Editing a two-helix minibinder against a glycosyltransferase

The starting design was a 66-residue minibinder that laid two helices across a helical face of its target, a glycosyltransferase family 1 protein from Anaerolineae. All structures and binding outcomes here came from computation, and none was measured.

Target: MSIEPGYIFYLGGFDKRKNLSAVIRAFAIVKGACDETVLVIAGKLPQEDTPFTPDPRRLAAEAGLPQNSVRFLGFVPESAKPALYRGARLFIFPSEYEGFGYPPLEALACGTPVVGSHTASMPEIVGDAGVLLAPSDTEGLAGAMIHILTDDGYHAELRHRAINQAAKFSWQRTAVLTFDAYHQALSLYA

Starting binder: QTFDDLSPEQKELVNKAVKEFREAFSDTLDEIFGPDMSPEDKKLKQSLTNKYTKEFKKWLVKKILQ

Folding the sequences together gives this model.
Amino acid sequence: MSIEPGYIFYLGGFDKRKNLSAVIRAFAIVKGACDETVLVIAGKLPQEDTPFTPDPRRLAAEAGLPQNSVRFLGFVPESAKPALYRGARLFIFPSEYEGFGYPPLEALACGTPVVGSHTASMPEIVGDAGVLLAPSDTEGLAGAMIHILTDDGYHAELRHRAINQAAKFSWQRTAVLTFDAYHQALSLYA
Amino acid sequence: QTFDDLSPEQKELVNKAVKEFREAFSDTLDEIFGPDMSPEDKKLKQSLTNKYTKEFKKWLVKKILQ
Repeated sequence: MSIEPGYIFYLGGFDKRKNLSAVIRAFAIVKGACDETVLVIAGKLPQEDTPFTPDPRRLAAEAGLPQNSVRFLGFVPESAKPALYRGARLFIFPSEYEGFGYPPLEALACGTPVVGSHTASMPEIVGDAGVLLAPSDTEGLAGAMIHILTDDGYHAELRHRAINQAAKFSWQRTAVLTFDAYHQALSLYA
Repeated sequence: QTFDDLSPEQKELVNKAVKEFREAFSDTLDEIFGPDMSPEDKKLKQSLTNKYTKEFKKWLVKKILQ
């Protein structure tokens, strides 16, 4: 990908519960404080602009954002995701969405701090490797993003925590798989 | 309940499993860090590899002796 590192990254769908409105409004505040920052949005764009699935391009225009400040990538293949996460200064995901957070966990697995919601499984997944706020807290989201963008020490701390969180989940999975491979052999000597 | 409480055959299997865990986990950490690790990243990878290999061994021994 030919995108300069240090951007804010979102990846996912665009249904209302993903809160792209909050992302874009928060970014407009961030843009005022950090003028060179770019918001990169990945995901298949809506074909129809509805209240249930609002078009983020319209939301960006309504927020008065310059066209070049928000990059819409469309569909991104799985092979391209790691570079996009690693190039990001932070991953923004204030979804009300239930279930395991596929994109937040993916961001952590690339060492990328998460700014998101404190709802559903997000507190368990993110732990202390990001900042979790109410999904509609636009000013809080902007403040968290500005802090990560402008304080290299704080960013480095969150990156360290993201890597630790990803390692924690990875070792548990690897341990179970290794145990299953050896479990029956070990039982023969019990 | 420690590694020393295991039979010789169990010790050999645990040592083998721990070696395989270390390799698989190190490969997973390579994916986390990506191809261009800084010196600080290399130190962190080594530290995490050592830490969780030790945790896996403890966890595995506990599983066997239960």

The binder's Phe21, Phe25, Tyr52 and Phe56 gathered around the target's Trp171. On one side, binder Leu13 and Ala17 met the stretch from target Tyr182 to Tyr189. On the other, binder Leu44 lay against target Ile163, near a salt bridge from binder Asp41 to target Arg159. Below, residues numbered up to 66 are the binder's, and higher numbers are the target's. Each trial edited the best design so far, called the parent.

The first trial was Leu44→Ile + Leu48→His + Phe56→Ile, all in the second helix. Leu44 had touched His160 and Ile163, Leu48 had touched Ala167, and Phe56 had covered Trp171, Ala175 and Thr178. For this variant, predicted binding was far worse. No reliable pose emerged, perhaps because so much hydrophobic packing changed at once.

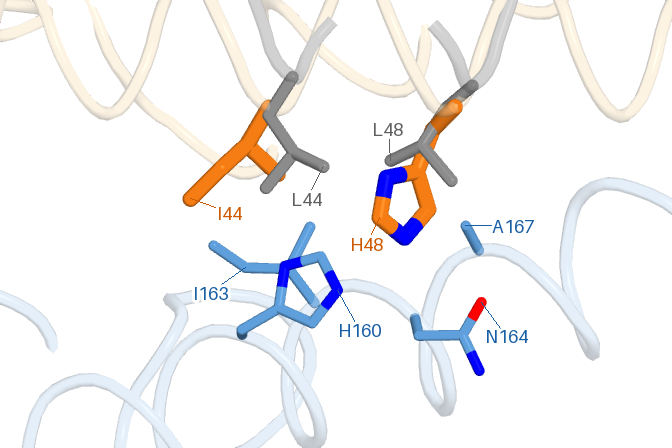
Leu48→His and Leu44→Ile near target His160, Ile163 and Ala167, with old side chains gray, new ones orange and target residues blue. Throughout, dashed lines are the polar contacts of just the one model drawn; the text follows the consensus of the predictions, so the two can differ.

Asp41→Trp + Ile64→Val replaced the salt bridge partner of Arg159 and shortened a side chain resting on Leu186. The way I see it, this was a large predicted loss. The binder had no dependable placement, and either the missing charge or the smaller side chain could have mattered.

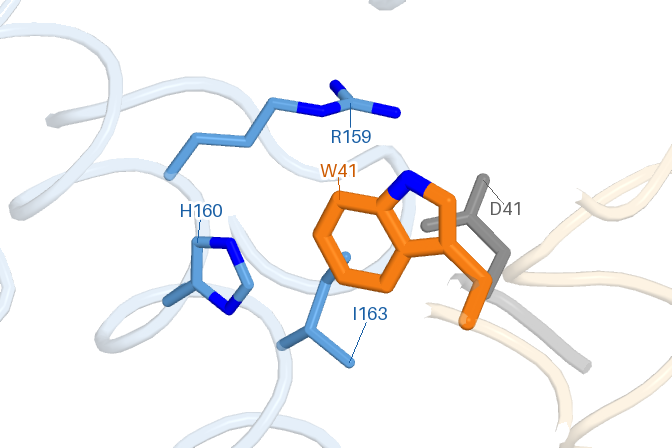
Asp41→Trp near target Arg159, His160 and Ile163.

Gln10→His + Leu13→Pro came early in the first helix, where both residues touched Tyr189 and Leu13 also reached Ala185 and Leu186. Following these edits, the binder was expected to hold about as tightly as the parent, which stayed. His10 hydrogen-bonded to Tyr182 and met Leu186, while Pro13 lay against Tyr182 and Tyr189. Proline usually disrupts helices, but this end seemed able to rearrange, with Val14 and Ile64 also reaching Tyr182.

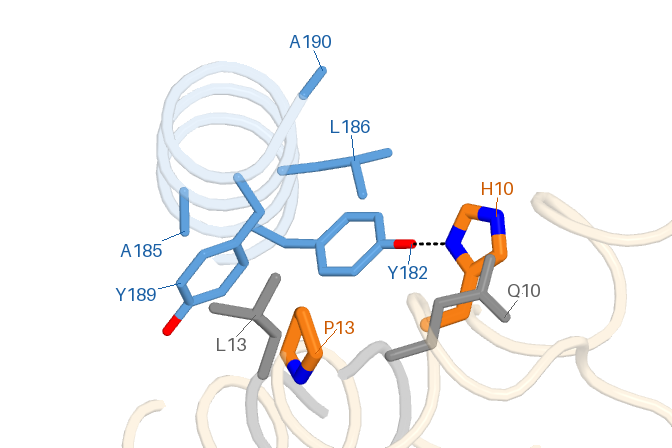
Leu13→Pro and Gln10→His near target Tyr182, Leu186 and Tyr189.

Glu20→Lys + Phe25→Met reversed the charge of a residue hydrogen-bonded to Tyr182 and removed a ring lying against Ala167, Ser170 and Trp171. The modelled interface bound far worse. It had no trustworthy pose, and this trial alone could not separate the edits.

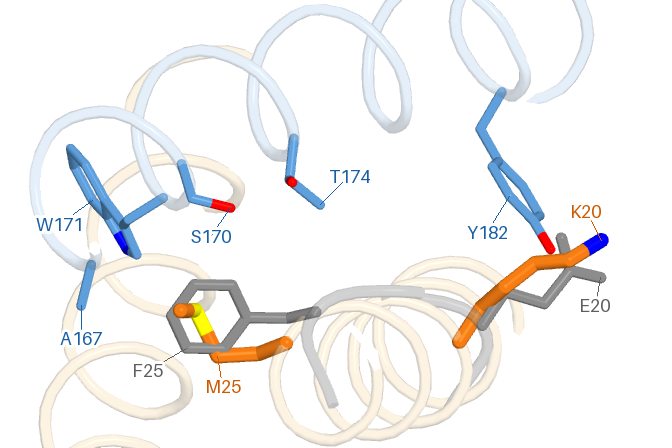
Phe25→Met and Glu20→Lys with target Ser170, Trp171 and Tyr182.

Phe25→Leu + Leu48→Phe exchanged a ring and a branched side chain between two positions that both touched Ala167. I read the prediction as a large loss for binding. No convincing pose formed, suggesting that the location of hydrophobic bulk mattered as well as its amount.

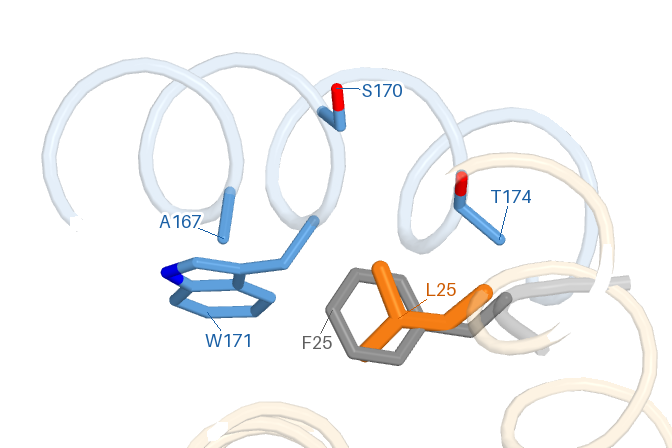
Phe25→Leu near target Ala167, Ser170 and Trp171.

Asp41→Gln + Phe56→Tyr neutralized the partner of Arg159 and added a hydroxyl to the ring over Trp171, Ala175 and Thr178. Afterward, the binder was expected to bind far less tightly. Its position was uncertain, though losing an ion pair or burying a hydroxyl could each have been costly.

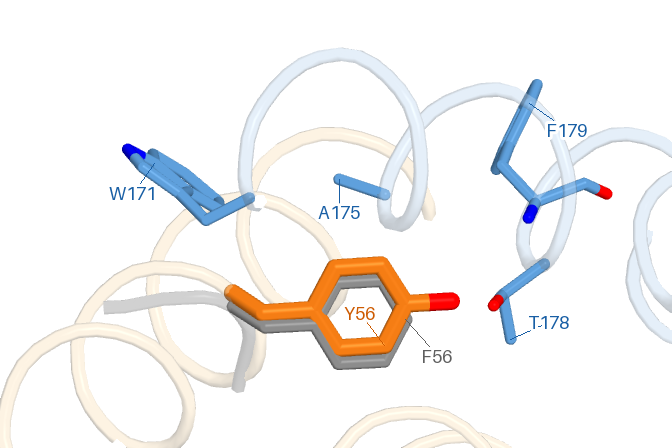
Phe56→Tyr, laid onto the earlier design's pose, near target Trp171, Ala175 and Thr178.

Next came Glu9→Met + Phe21→Ser + Gly34→Asp. Glu9 had touched Tyr189, Phe21 had sat against Trp171, Thr174 and Ala175, and Gly34, in the loop, had grazed Arg86. For this variant, computed binding was far weaker, with no settled pose. I suspect the gap left by Phe21, although the loop may also have needed glycine's flexibility.

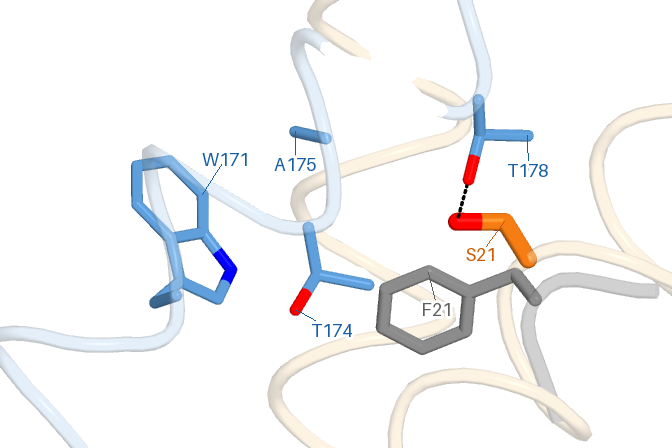
Phe21→Ser near target Trp171, Thr174 and Ala175.

Ala17→Met + Trp59→Val enlarged a first-helix residue touching Tyr182 and shrank a second-helix residue covering Ala175 and Phe179. To my eye, this was a clear predicted gain, and it became the parent. Met17 reached Thr178, Phe179 and Leu186 as well as Tyr182. Val59 kept Phe179, which Phe56 now touched too. Flexible methionine plausibly filled a hydrophobic space, perhaps helped by the departure of the bulky tryptophan.

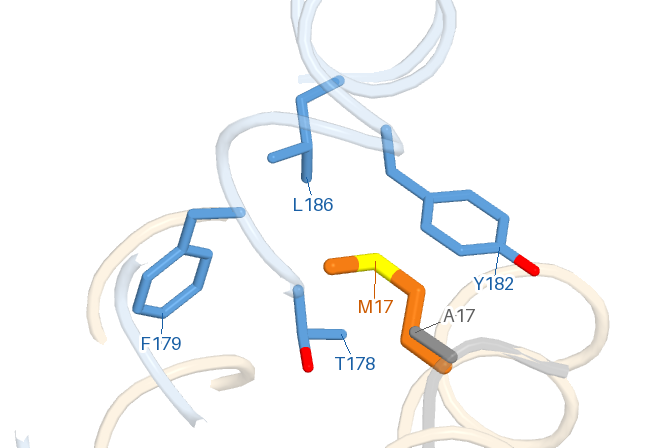
Ala17→Met among target Thr178, Phe179, Tyr182 and Leu186.

Phe25→Met + Thr28→Gln altered the ring against Ser170 and Trp171 and a neighbor that brushed Ser170 and Thr174. Following these edits, the binder was predicted to grip far less tightly. Met25 still touched Ser170 and Trp171 and added Ala167, while Gln28 remained marginal. The contacts did not explain the drop, though removing this ring had accompanied earlier losses too.

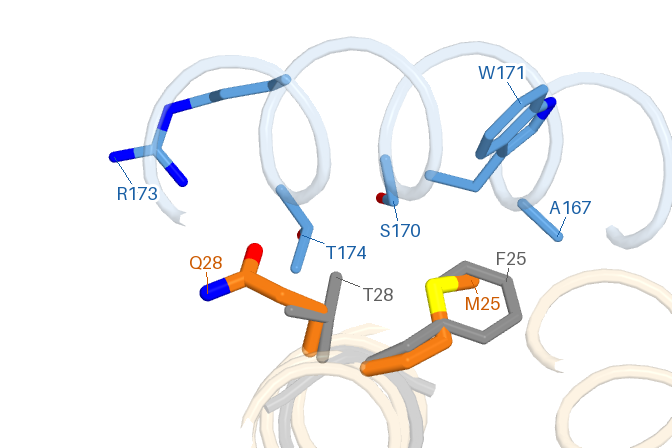
Phe25→Met and Thr28→Gln near target Ser170, Trp171 and Thr174.

Glu20→Lys + Phe33→Leu changed the hydrogen-bond partner of Tyr182 and the first-helix ring resting on Ile163. This interface was modelled to bind better, and both edits were carried forward. Lys20 lay against Tyr182 without the hydrogen bond, and Leu33 kept Ile163. Phe25 regained Ala167, while Lys16 left Tyr182. The source of the gain was unclear, but lysine's acceptance here cast suspicion on Met25 in their earlier pairing.

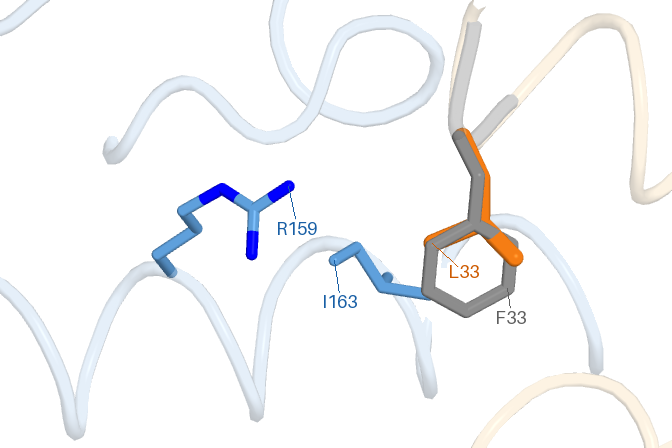
Phe33→Leu near target Arg159 and Ile163.

Met17→Ser + Leu44→Tyr shortened the side chain spanning Thr178, Phe179, Tyr182 and Leu186 and enlarged the one against His160 and Ile163. As I see it, this was a heavy predicted loss. No credible pose remained. Serine may have emptied one hydrophobic site while tyrosine crowded another.

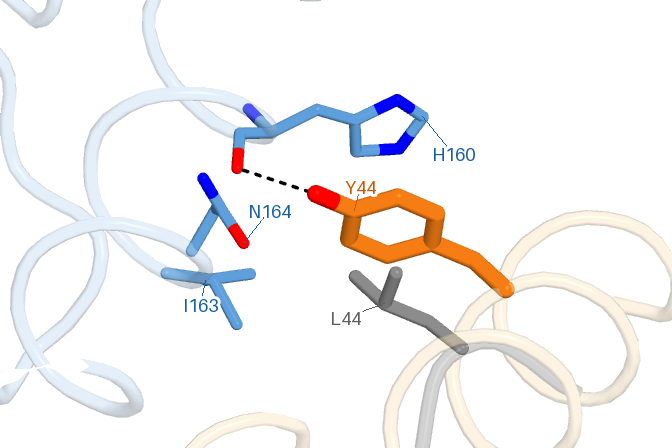
Leu44→Tyr near target His160, Ile163 and Asn164.

Gln10→Leu + Phe25→Trp + Ile32→Ser ranged along the first helix. Gln10 had hydrogen-bonded to the backbone of Tyr189, Phe25 had touched Ala167, Ser170 and Trp171, and Ile32 had met Ala109, Ile163 and Ala166. With these edits, the binder was expected to bind more tightly, and it became the parent. Leu10 rested on Tyr189, and Trp25 kept the old ring's partners while adding Thr174. Ser32 touched Ala109 and Cys110 and formed a backbone hydrogen bond with Arg86. A broader ring and a closer approach to Arg86 could both have helped, but neither was isolated.

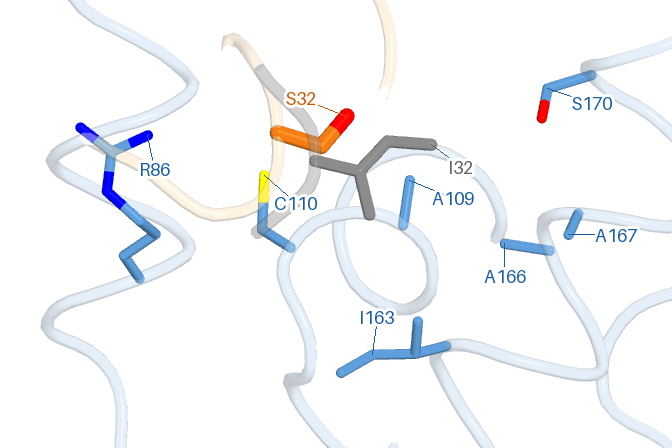
Ile32→Ser near target Arg86, Ala109 and Cys110.

Glu31→Thr + Leu44→Tyr changed a residue with a backbone hydrogen bond to Arg86 and revisited the leucine against His160 and Ile163. Predicted binding for this variant was far worse, without a reliable pose. Tyr44 had now accompanied large losses with different partner edits, which hinted that its ring fitted poorly.

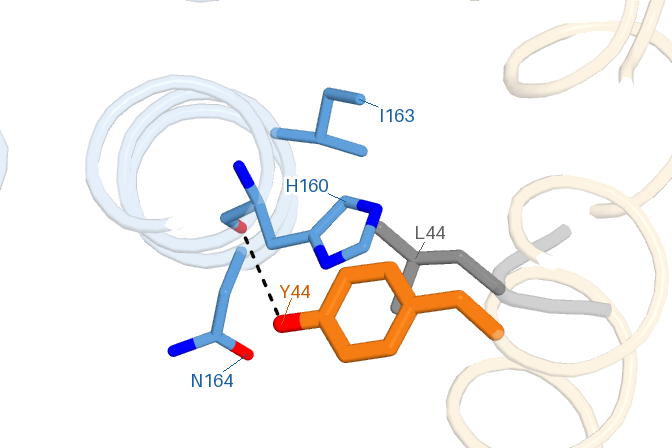
Leu44→Tyr beside target His160, Ile163 and Asn164.

Glu9→Arg + Ala24→Ser + Thr28→Glu involved one residue against Tyr189 and two that only skimmed Thr174. I would call the predicted effect a non-event, and the parent stayed. Arg9 kept Tyr189, Ser24 remained marginal, and Glu28 hydrogen-bonded to Thr174. These positions probably lay at the rim, where a new hydrogen bond competes with water and adds little.

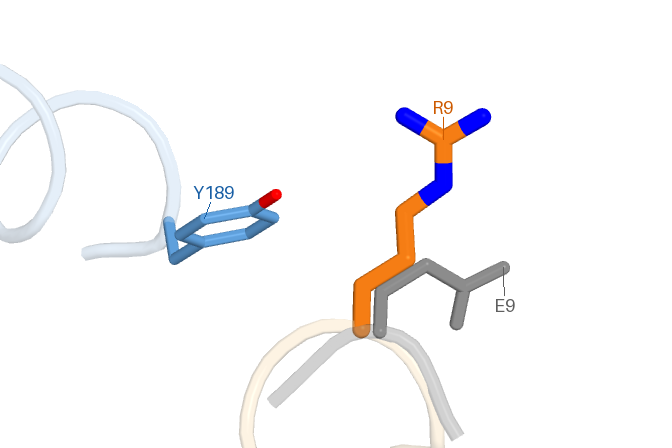
Glu9→Arg beside target Tyr189.

Lys20→Arg + Tyr52→Met swapped the positive side chain against Tyr182 and replaced a second-helix ring touching Ala167 and Trp171. Following this pair, the binder was expected to hold far less tightly. Arg20 kept Tyr182. Met52 lost Ala167 but touched Trp171 and made a backbone hydrogen bond with it, while Phe56 and Val59 also gained contact with Trp171. Those additions may not have made up for a flat aromatic face.

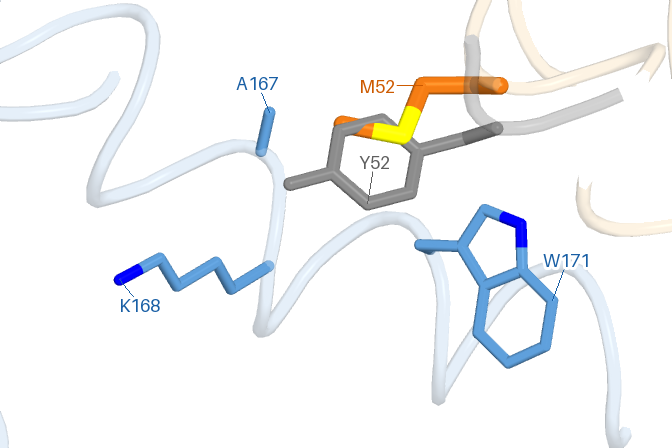
Tyr52→Met near target Ala167, Lys168 and Trp171.

Phe21→Met + Leu60→Ala altered the ring against Trp171, Thr174 and Ala175 and trimmed a leucine on Phe179. This interface was computed to bind worse. Met21 kept Trp171 and reached Thr178 but left Thr174 and Ala175, while Ala60 still met Phe179. Both likely covered the hydrophobic surface less fully.

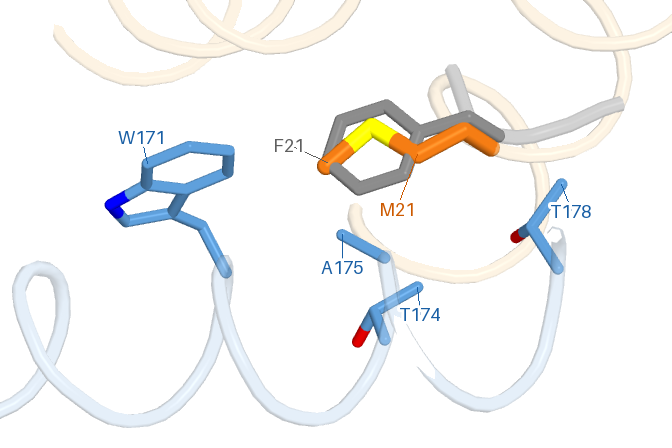
Phe21→Met near target Trp171, Thr174, Ala175 and Thr178.

Lys16→Glu + Phe21→Leu + Glu31→Asp changed a residue back in contact with Tyr182, the same ring beside Trp171, and a backbone partner of Arg86. My reading is a large predicted loss. Glu16 gained a hydrogen bond to Tyr182, Asp31 kept its bond to Arg86, and Tyr52 made a backbone hydrogen bond with Trp171. However, Leu21 and Glu55 no longer reached Trp171, and Trp25 left Thr174. Looser packing around Trp171 seemed the likeliest cause.

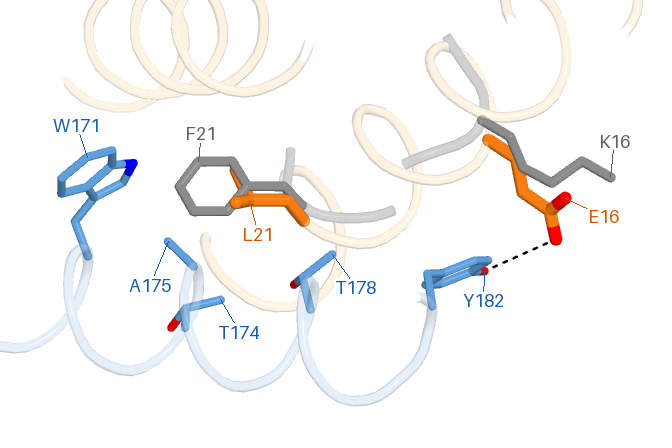
Phe21→Leu and Lys16→Glu with target Trp171, Ala175 and Tyr182.

The best design overall carried Gln10→Leu + Ala17→Met + Glu20→Lys + Phe25→Trp + Ile32→Ser + Phe33→Leu + Trp59→Val. It was predicted to bind far better than the start, with a confidently modelled interface.

Final binder: QTFDDLSPELKELVNKMVKKFREAWSDTLDESLGPDMSPEDKKLKQSLTNKYTKEFKKVLVKKILQ

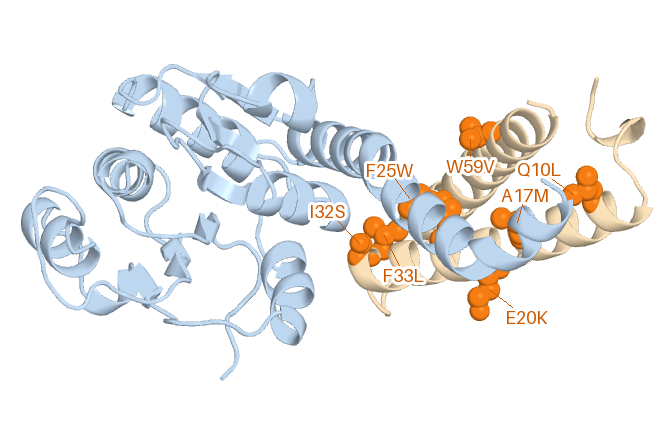
The final complex, with the target pale blue, the binder pale orange and side chains that differ from the start as orange spheres.

For this target, the predictions favored aromatic residues around Trp171: phenylalanine at binder position 21, tryptophan at 25 and tyrosine at 52, with Phe56 nearby over Ala175, Thr178 and Phe179. They favored a long hydrophobic side chain at 17, paired with a small one at 59, for the patch formed by Phe179, Tyr182 and Leu186. The best design also kept leucines at 44, 48 and 60, Asp41 opposite Arg159, and backbone hydrogen bonds from positions 31 and 32 to Arg86. Positions 9, 10 and 13 were more forgiving.

Since edits always came in groups, each preference is an inference. The predictions argued against removing rings at 21, 25 or 52, placing tyrosine at 44, giving up the charge at 41, or counting on extra hydrogen bonds to replace hydrophobic packing.